# Substitutions in an antibody Fv against a Couchioplanes caeruleus anti-anti-sigma factor

Target, the anti-anti-sigma factor: MAGTNVGRQSPRPLVVTCVRRGGGRQRIRVIGDLDASAVAGFHAKVTPLVAPPARIVELDLVGVGFCDVAGGRELLMLRCQAARQQIRLDLVAAHPAVWFLLHLLDEQAWLLHPGQQ

Starting Fv: VH: QVQLQQSGPELVRPGVSVKISCKGSGYNFTKRAIHWVKQSHAESLEWIGVILPGPRMANYNQKFKDKATMTVDISSSTAYLELARLTSEDSAIYYCARINKETKSFAYWGQGTLVTVSS VL: DIVMTQTPKFLLVSAGDKVTITCKASQSILEYLTWYQQKPGQSPKLLIYYASNRHTGVPDRFTGSGYGTDFTFTISTVQAEDLAVYFCQQLSSPPLTFGGGTKVEIK

Predicted starting complex, target first:
Amino acid sequence: MAGTNVGRQSPRPLVVTCVRRGGGRQRIRVIGDLDASAVAGFHAKVTPLVAPPARIVELDLVGVGFCDVAGGRELLMLRCQAARQQIRLDLVAAHPAVWFLLHLLDEQAWLLHPGQQ
Amino acid sequence: QVQLQQSGPELVRPGVSVKISCKGSGYNFTKRAIHWVKQSHAESLEWIGVILPGPRMANYNQKFKDKATMTVDISSSTAYLELARLTSEDSAIYYCARINKETKSFAYWGQGTLVTVSS
Amino acid sequence: DIVMTQTPKFLLVSAGDKVTITCKASQSILEYLTWYQQKPGQSPKLLIYYASNRHTGVPDRFTGSGYGTDFTFTISTVQAEDLAVYFCQQLSSPPLTFGGGTKVEIK
């Protein structure tokens, strides 16, 4: 089966945990590198968690030690998915490099720092 | 229209610190990150870091984490780079720069600030 | 950190010659590769962004290509005013590292 990055070192899988806090609030923690090789795994693991009955999803990325523009695009897509389902997605913790990448990709996304509309 | 105006040259002794400035005009200062770049000679550009003025959030190249401090003053639309405990290795031209939205590249550069550390 | 290896470090050429400069990234940066020109005494000037797009006002003799890890910058017919140092930079992930530069001199 195709057909992907032949010859590259296998990346460590992302670890995703989810804790539900009641009232439709849940917290998703991601640990590992979020780059081009990890985007499919991130999508598969996180997308189902950002869906009803969740109403507020807190995304904690402090465990993401490396992120690139492919990872940043995936985060912006997740934000769009949440918005379409009327779910508030808060990025509650991340390395400044992640915040910069979001700003680079969509300069309005900077205005979405936790607690901002 | 976008302009980045830097402070003038600094001649300093080893062991002191220096704080250089970069005033941004022609755009909304709080909405655009300011980057700092070191040029120690004609063939050496090193990215120091970026500061996002709204949240005052900085991301540093690890090489410069213990040397450089980036700050902003939103009321004056000015970014600052402070360099601590200067040595001869810190002698360089320091640039501020800003990414252009459409190119996602450094289209705007300050004129550079020469820092000379002499004993 | 993504390391950008730029070659050659130095070129001495004649006007009209073709100049070729390469940058290799230590891991994929997709198309997030930029080329700058820095003439003596000046700040860097943006030439090529997204690996292959010329910035406004940049002459057609300057071209860039590549994707992933291997990138090439070309001046098809070098002119006297092209005397400068040329740098690549990756903008895929911080730190936003530069290549080591290529000094181009015209004899």

The site comprised a largely hydrophobic target helix bearing Trp99, Phe100, His103 and Leu104, and an adjoining stretch from Phe66 to Arg73. Binder residues are prefixed VH or VL, unprefixed residues belong to the target, and numbering is sequential along each chain. All structures and binding outcomes were predicted rather than measured.

## Trial 1: VH Lys104Leu

Under VH Lys104Leu, the predicted interface became much weaker than the starting design's. The CDR-H3 lysine had rested against target Leu104 and hydrogen-bonded to its backbone. A leucine side chain cannot form that bond, a possible explanation, although the variant could not be placed reliably.

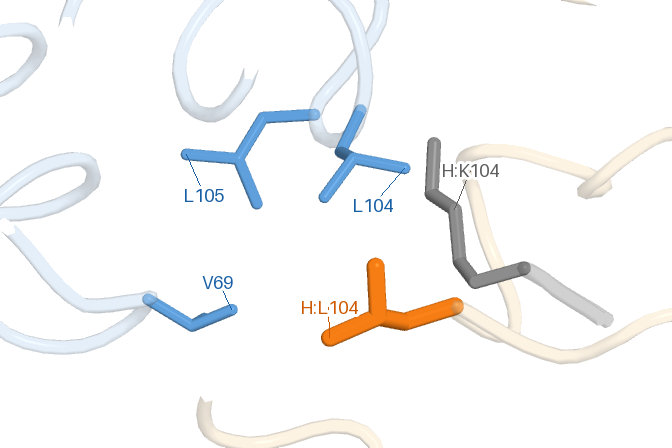
VH Lys104Leu, with the old side chain gray, the new one orange, and target Val69, Leu104 and Leu105 blue. Dashes in these pictures mark polar contacts in a single prediction; the text goes by what most predictions agree on, which may be fewer bonds.

## Trial 2: VH Pro55Leu

VH Pro55Leu gave a much poorer predicted binder than the current lead, still the starting design. The proline had contacted Trp110, and no dependable complex emerged without it. Its rigid ring may have helped shape CDR-H2.

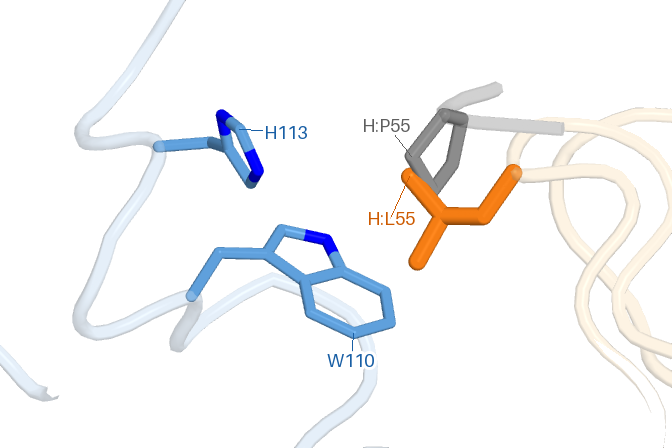
VH Pro55Leu with target Trp110 and His113.

## Trial 3: VH Ala33Val, VH Met57Phe, VL Glu31Leu

This variant was predicted to bind far less strongly than the current lead. VH Ala33 had grazed His103, VH Met57 had covered Pro96 and Trp99, and VL Glu31 had formed a salt bridge with Arg73. The binding mode became uncertain, leaving the cause unresolved.

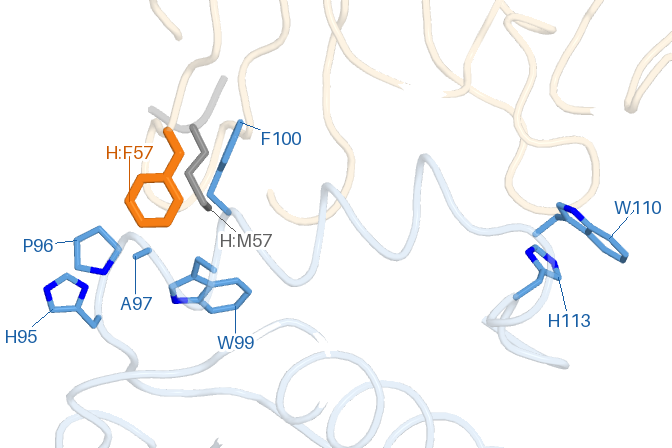
VH Met57Phe with target residues including Pro96, Trp99 and Phe100.

## Trial 4: VH Arg32Lys, VH Gly54Ser, VL Ser93Phe

Carrying these substitutions, the binder was severely impaired in predicted binding. VH Arg32 had paired with Glu107, VL Ser93 had lain against Phe66 and Asp68, and VH Gly54 had lacked a stable contact. Phenylalanine may have been too bulky, but no reliable structure showed this.

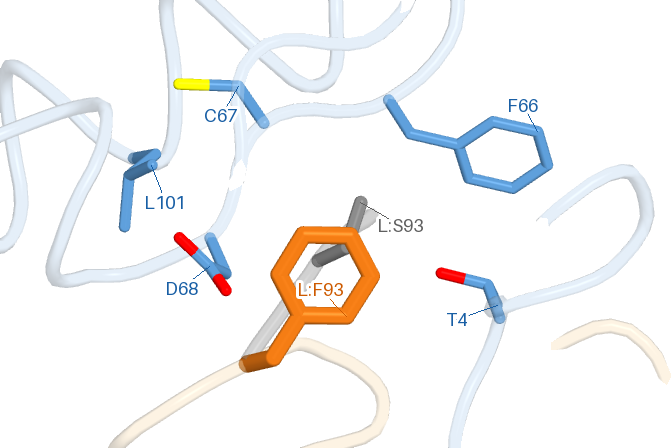
VL Ser93Phe with target residues including Phe66, Cys67 and Asp68.

## Trial 5: VL Ser93Ala

Swapped into the current lead, VL Ser93Ala boosted predicted binding and was carried forward. This CDR-L3 position lost its hydrogen bond to the Cys67 backbone but stayed against Phe66 and Asp68. Burying a hydroxyl means stripping away water, a cost the serine's bond may not have repaid.

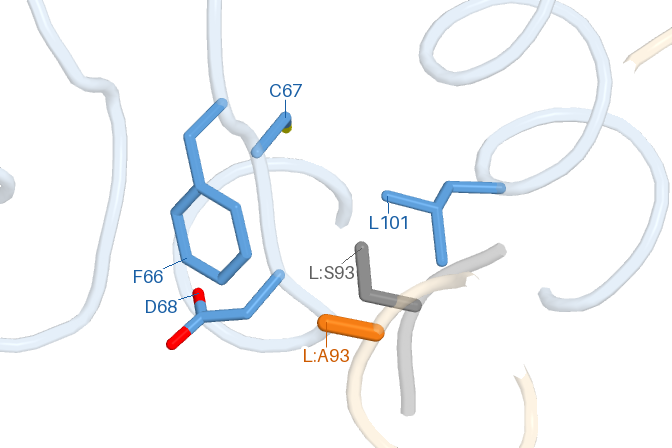
VL Ser93Ala with target Phe66, Cys67, Asp68 and Leu101.

## Trial 6: VH Pro53Ile, VL Leu30Glu

With this pair, computed binding got better, and both were kept. In CDR-L1, VL Leu30 had only brushed Val69, Ala70 and Arg73, whereas glutamate formed a salt bridge with Arg73. That charge pairing plausibly helped, although its effect was not separated from the change at VH 53, where neither residue held a target contact.

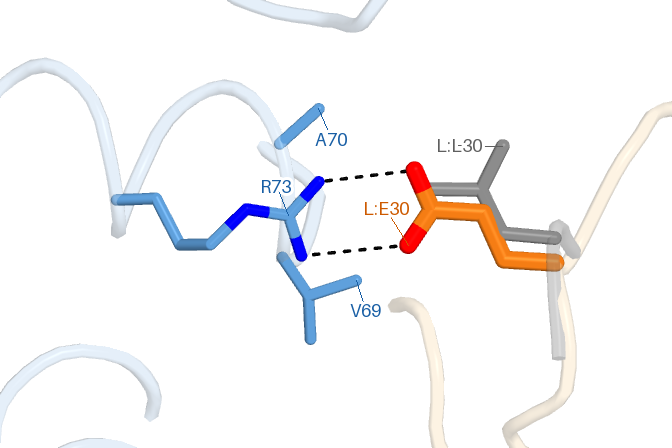
VL Leu30Glu with target Val69, Ala70 and Arg73.

## Trial 7: VH Leu52Phe, VL Gln27Thr, VL Leu96Ala

Under these substitutions, the modelled interface became much weaker. VH Phe52 kept the leucine's contacts and added Trp110, but VL Thr27 lost a hydrogen bond to Arg8 and VL Ala96 no longer reached Phe100. VH Ile99 also left Phe100 and Leu104. New contacts from VL Leu91 to both apparently did not compensate.

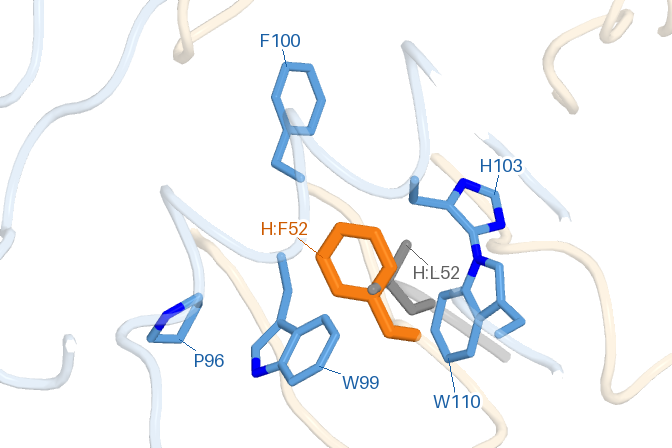
VH Leu52Phe with target Pro96, Trp99, Phe100, His103 and Trp110.

## Trial 8: VH Leu52Ala

VH Leu52Ala gave a far poorer predicted binder than the current lead. The CDR-H2 leucine had spanned Trp99, Phe100 and His103, and alanine held none of them. VH Ile99 also lost Phe100, and VL Pro94 lost Leu101, suggesting that the leucine's hydrophobic bulk helped seat the wider interface.

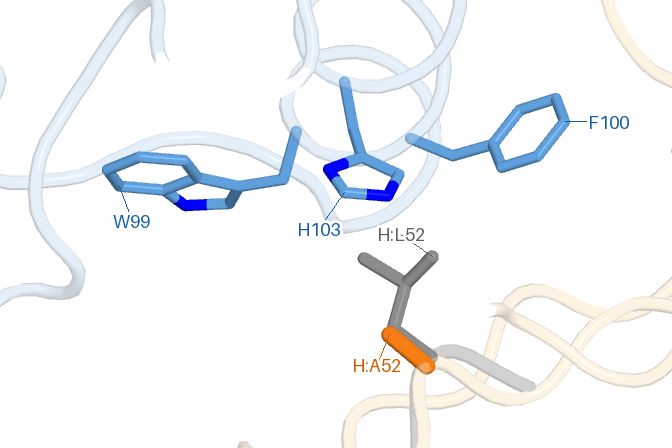
VH Leu52Ala with target Trp99, Phe100 and His103.

## Trial 9: VH Lys101Arg, VH Glu102Lys, VL Glu31Asn

This variant was predicted to bind more strongly and became the current lead. In CDR-H3, VH Arg101 preserved the lysine's packing and salt bridge with Glu107. The other two positions had no persistent target contact before or after, so the contacts did not explain the gain.

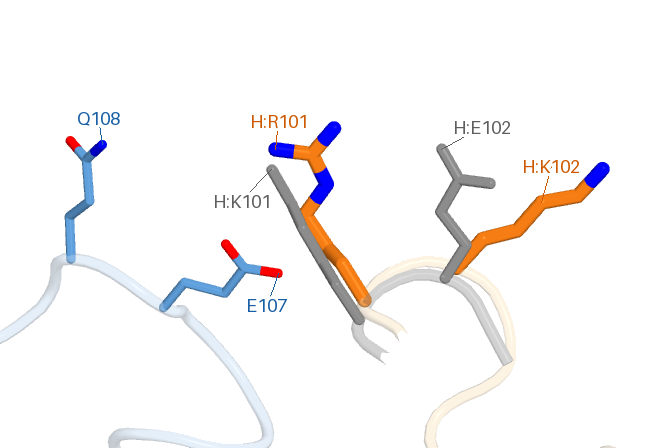
VH Lys101Arg and VH Glu102Lys with target Glu107 and Gln108.

## Trial 10: VH Leu52Ile, VL Ser92Ala, VL Leu96Phe

Carrying this set, the binder was greatly impaired in computed binding. VH Ile52 retained Phe100 but lost Trp99 and His103. VL Ala92 added packing with Val69 and VL Phe96 reached Leu104, yet VH Ile99 and VL Pro94 came away from Phe100. Isoleucine's different branching or the added ring may have disturbed the fit.

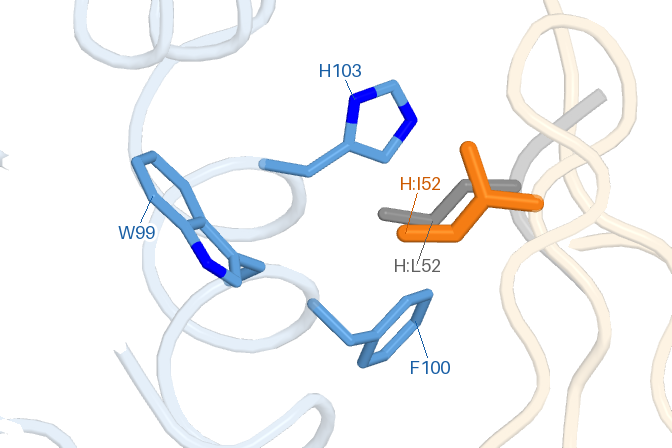
VH Leu52Ile with target Trp99, Phe100 and His103.

## Trial 11: VH Arg32Tyr, VH Val50Ile, VH Pro55His

Swapped into the current lead, these substitutions sharply impaired predicted binding. VH Tyr32 lost the Glu107 salt bridge, and VH His55 only skimmed His103. VH Ile50 stayed on Phe100 while VH Ile99 lost it, perhaps reflecting crowding around that ring.

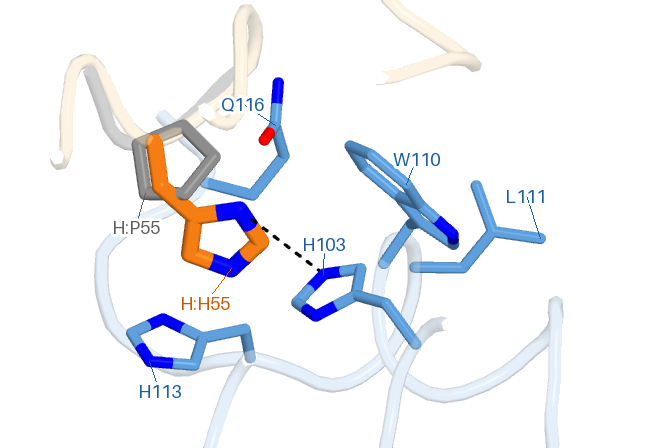
VH Pro55His with target residues including His103, Trp110 and Leu111.

## Trial 12: VH Arg32Asn, VH Lys104Arg, VL Ala93Ile

With this combination, modelled binding got much worse. The replaced residues had engaged Glu107, Leu104, and Phe66 with Asp68, respectively, and no trustworthy complex was obtained. As in trial 4, bulk at VL 93 was a possible but unisolated cause.

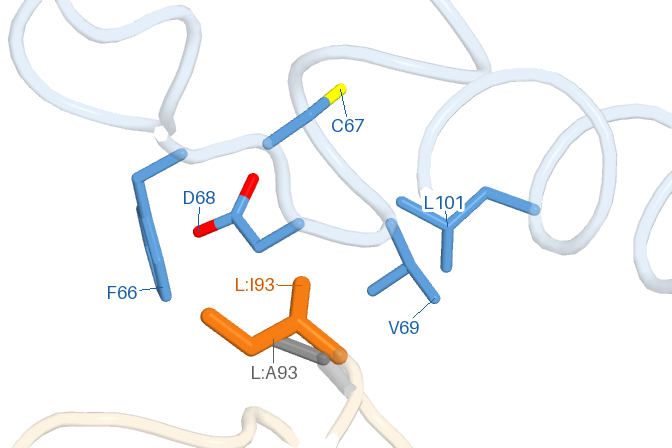
VL Ala93Ile, overlaid on the earlier design's pose, with target Phe66 to Val69 and Leu101.

## Trial 13: VH Ala58Ser, VH Asn59Thr, VL Ser92Tyr

Under these substitutions, the predicted interface became weaker. VL Tyr92 kept the backbone hydrogen bond with Val69 and added packing there and at Asp68, while VH 58 remained peripheral. However, VH Thr59 only grazed Pro96 and Ala97, where asparagine had sat closely. VH Ile99 also lost Phe100 and VL Pro94 lost Ala97, so a looser hold on the helix may have outweighed the gains.

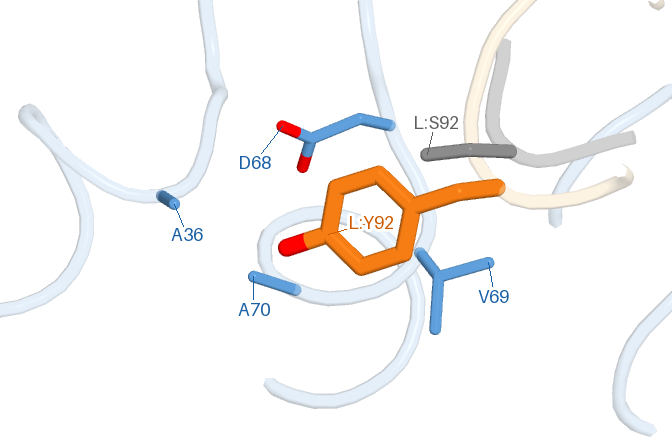
VL Ser92Tyr with target Ala36, Asp68, Val69 and Ala70.

## Trial 14: VH Ala58Ile, VL Tyr32Ile

This pair gave a poorer predicted binder than the current lead. VH Ile58 still only brushed Pro96, and VL Ile32 met Val69 as tyrosine had. The cost may have been indirect, since VH Met57 lost Pro96 and VH Ile99 lost Phe100.

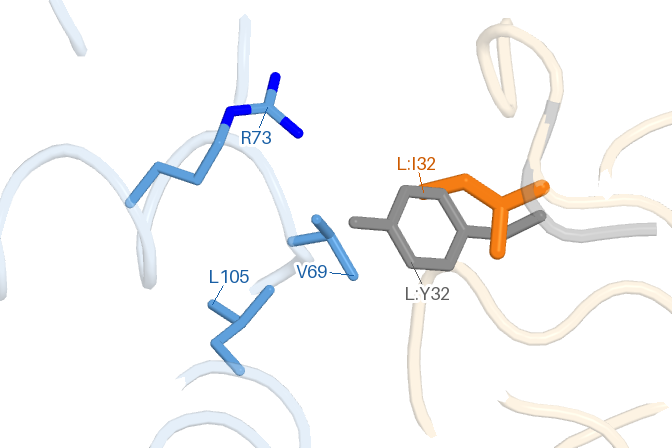
VL Tyr32Ile with target Val69, Arg73 and Leu105.

## Trial 15: VH Ala33Arg, VH Pro55Ser, VL Leu96Ile

This variant was computed to bind far less strongly than the current lead. In CDR-H1, VH Arg33 gained packing and a hydrogen bond with His103, while VH Ser55 skimmed Gln116 and Gln117. The binder shifted, however: VH Leu52 lost Trp99 and Phe100, VH Ile99 lost Phe100, and VL Ile96 scarcely reached it. The new polar contact apparently could not replace that hydrophobic packing.

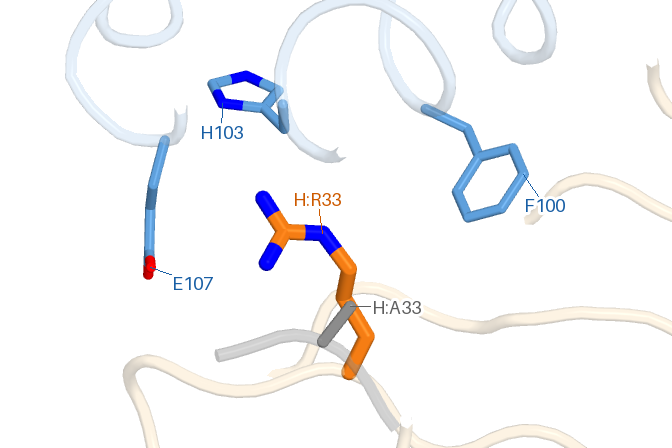
VH Ala33Arg with target Phe100, His103 and Glu107.

## Trial 16: VH Arg32Glu, VL Tyr32Ile, VL Ser92Asn

Carrying these substitutions, the binder was improved in predicted binding, and all three were retained. VL Ile32 and VL Asn92 preserved the packing and backbone bond with Val69, respectively. VH Glu32 gave up the Glu107 salt bridge, but VH Arg101 gained packing and a backbone hydrogen bond at His103, and VH Leu52 reached Leu111. This resettling may explain the gain. VL Tyr32Ile had also appeared in the weaker variant of trial 14, so its own effect remained unclear.

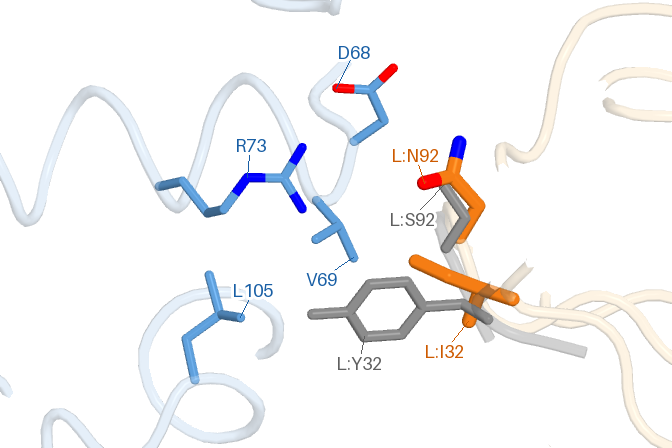
VL Ser92Asn and VL Tyr32Ile with target Asp68, Val69, Arg73 and Leu105.

## Trial 17: VH Val50Ala, VH Lys104Tyr

Swapped into the current lead, this pair severely impaired predicted binding. VH Val50 had contacted Phe100, and VH Lys104 had lain against target Leu104. The variant could not be positioned with confidence, and either lost hydrophobic bulk or a ring in place of flexible lysine could have been responsible.

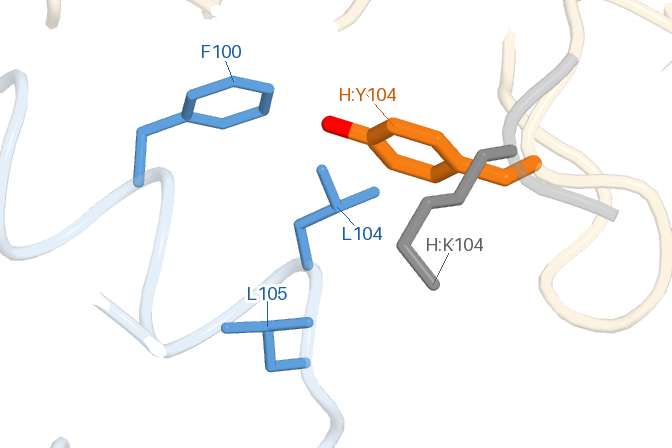
VH Lys104Tyr, overlaid on the earlier design's pose, with target Phe100, Leu104 and Leu105.

## Final design

The trial 16 variant was the best overall, with predicted binding far better than the start's. It carried Arg32Glu, Pro53Ile, Lys101Arg and Glu102Lys in VH, and Leu30Glu, Glu31Asn, Tyr32Ile, Ser92Asn and Ser93Ala in VL.

Final Fv: VH: QVQLQQSGPELVRPGVSVKISCKGSGYNFTKEAIHWVKQSHAESLEWIGVILIGPRMANYNQKFKDKATMTVDISSSTAYLELARLTSEDSAIYYCARINRKTKSFAYWGQGTLVTVSS VL: DIVMTQTPKFLLVSAGDKVTITCKASQSIENILTWYQQKPGQSPKLLIYYASNRHTGVPDRFTGSGYGTDFTFTISTVQAEDLAVYFCQQLNAPPLTFGGGTKVEIK

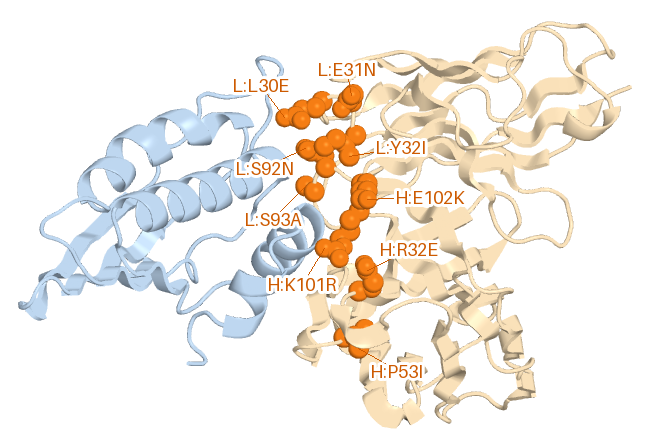
The final complex, with the target pale blue, the binder pale orange and side chains that differ from the start as orange spheres.

## What the predictions favored

The predictions favored a close, mostly hydrophobic enclosure of Phe100 by VH His35, VH Val50, VH Leu52, VH Ile99, VL Pro94 and VL Leu96, with VH Met57 and VH Asn59 alongside at Pro96. Single substitutions supported leucine at VH 52, proline at VH 55, lysine at VH 104 and a small, nonpolar alanine at VL 93. Combined substitutions suggested an acidic VL 30 facing Arg73 and an arginine at VH 101 reaching His103. VL 92 kept its backbone bond to Val69 with varied side chains, and the salt bridge from VH 32 was dispensable in the final context.

The predictions argued against shortening VH Leu52 and, less certainly, against enlarging VH 33 or VL 93 or reshaping VH Val50 or VL Leu96. Contacts gained at the expense of the Phe100 enclosure were a poor trade: every variant in which VH Ile99 left that ring was predicted to bind less well.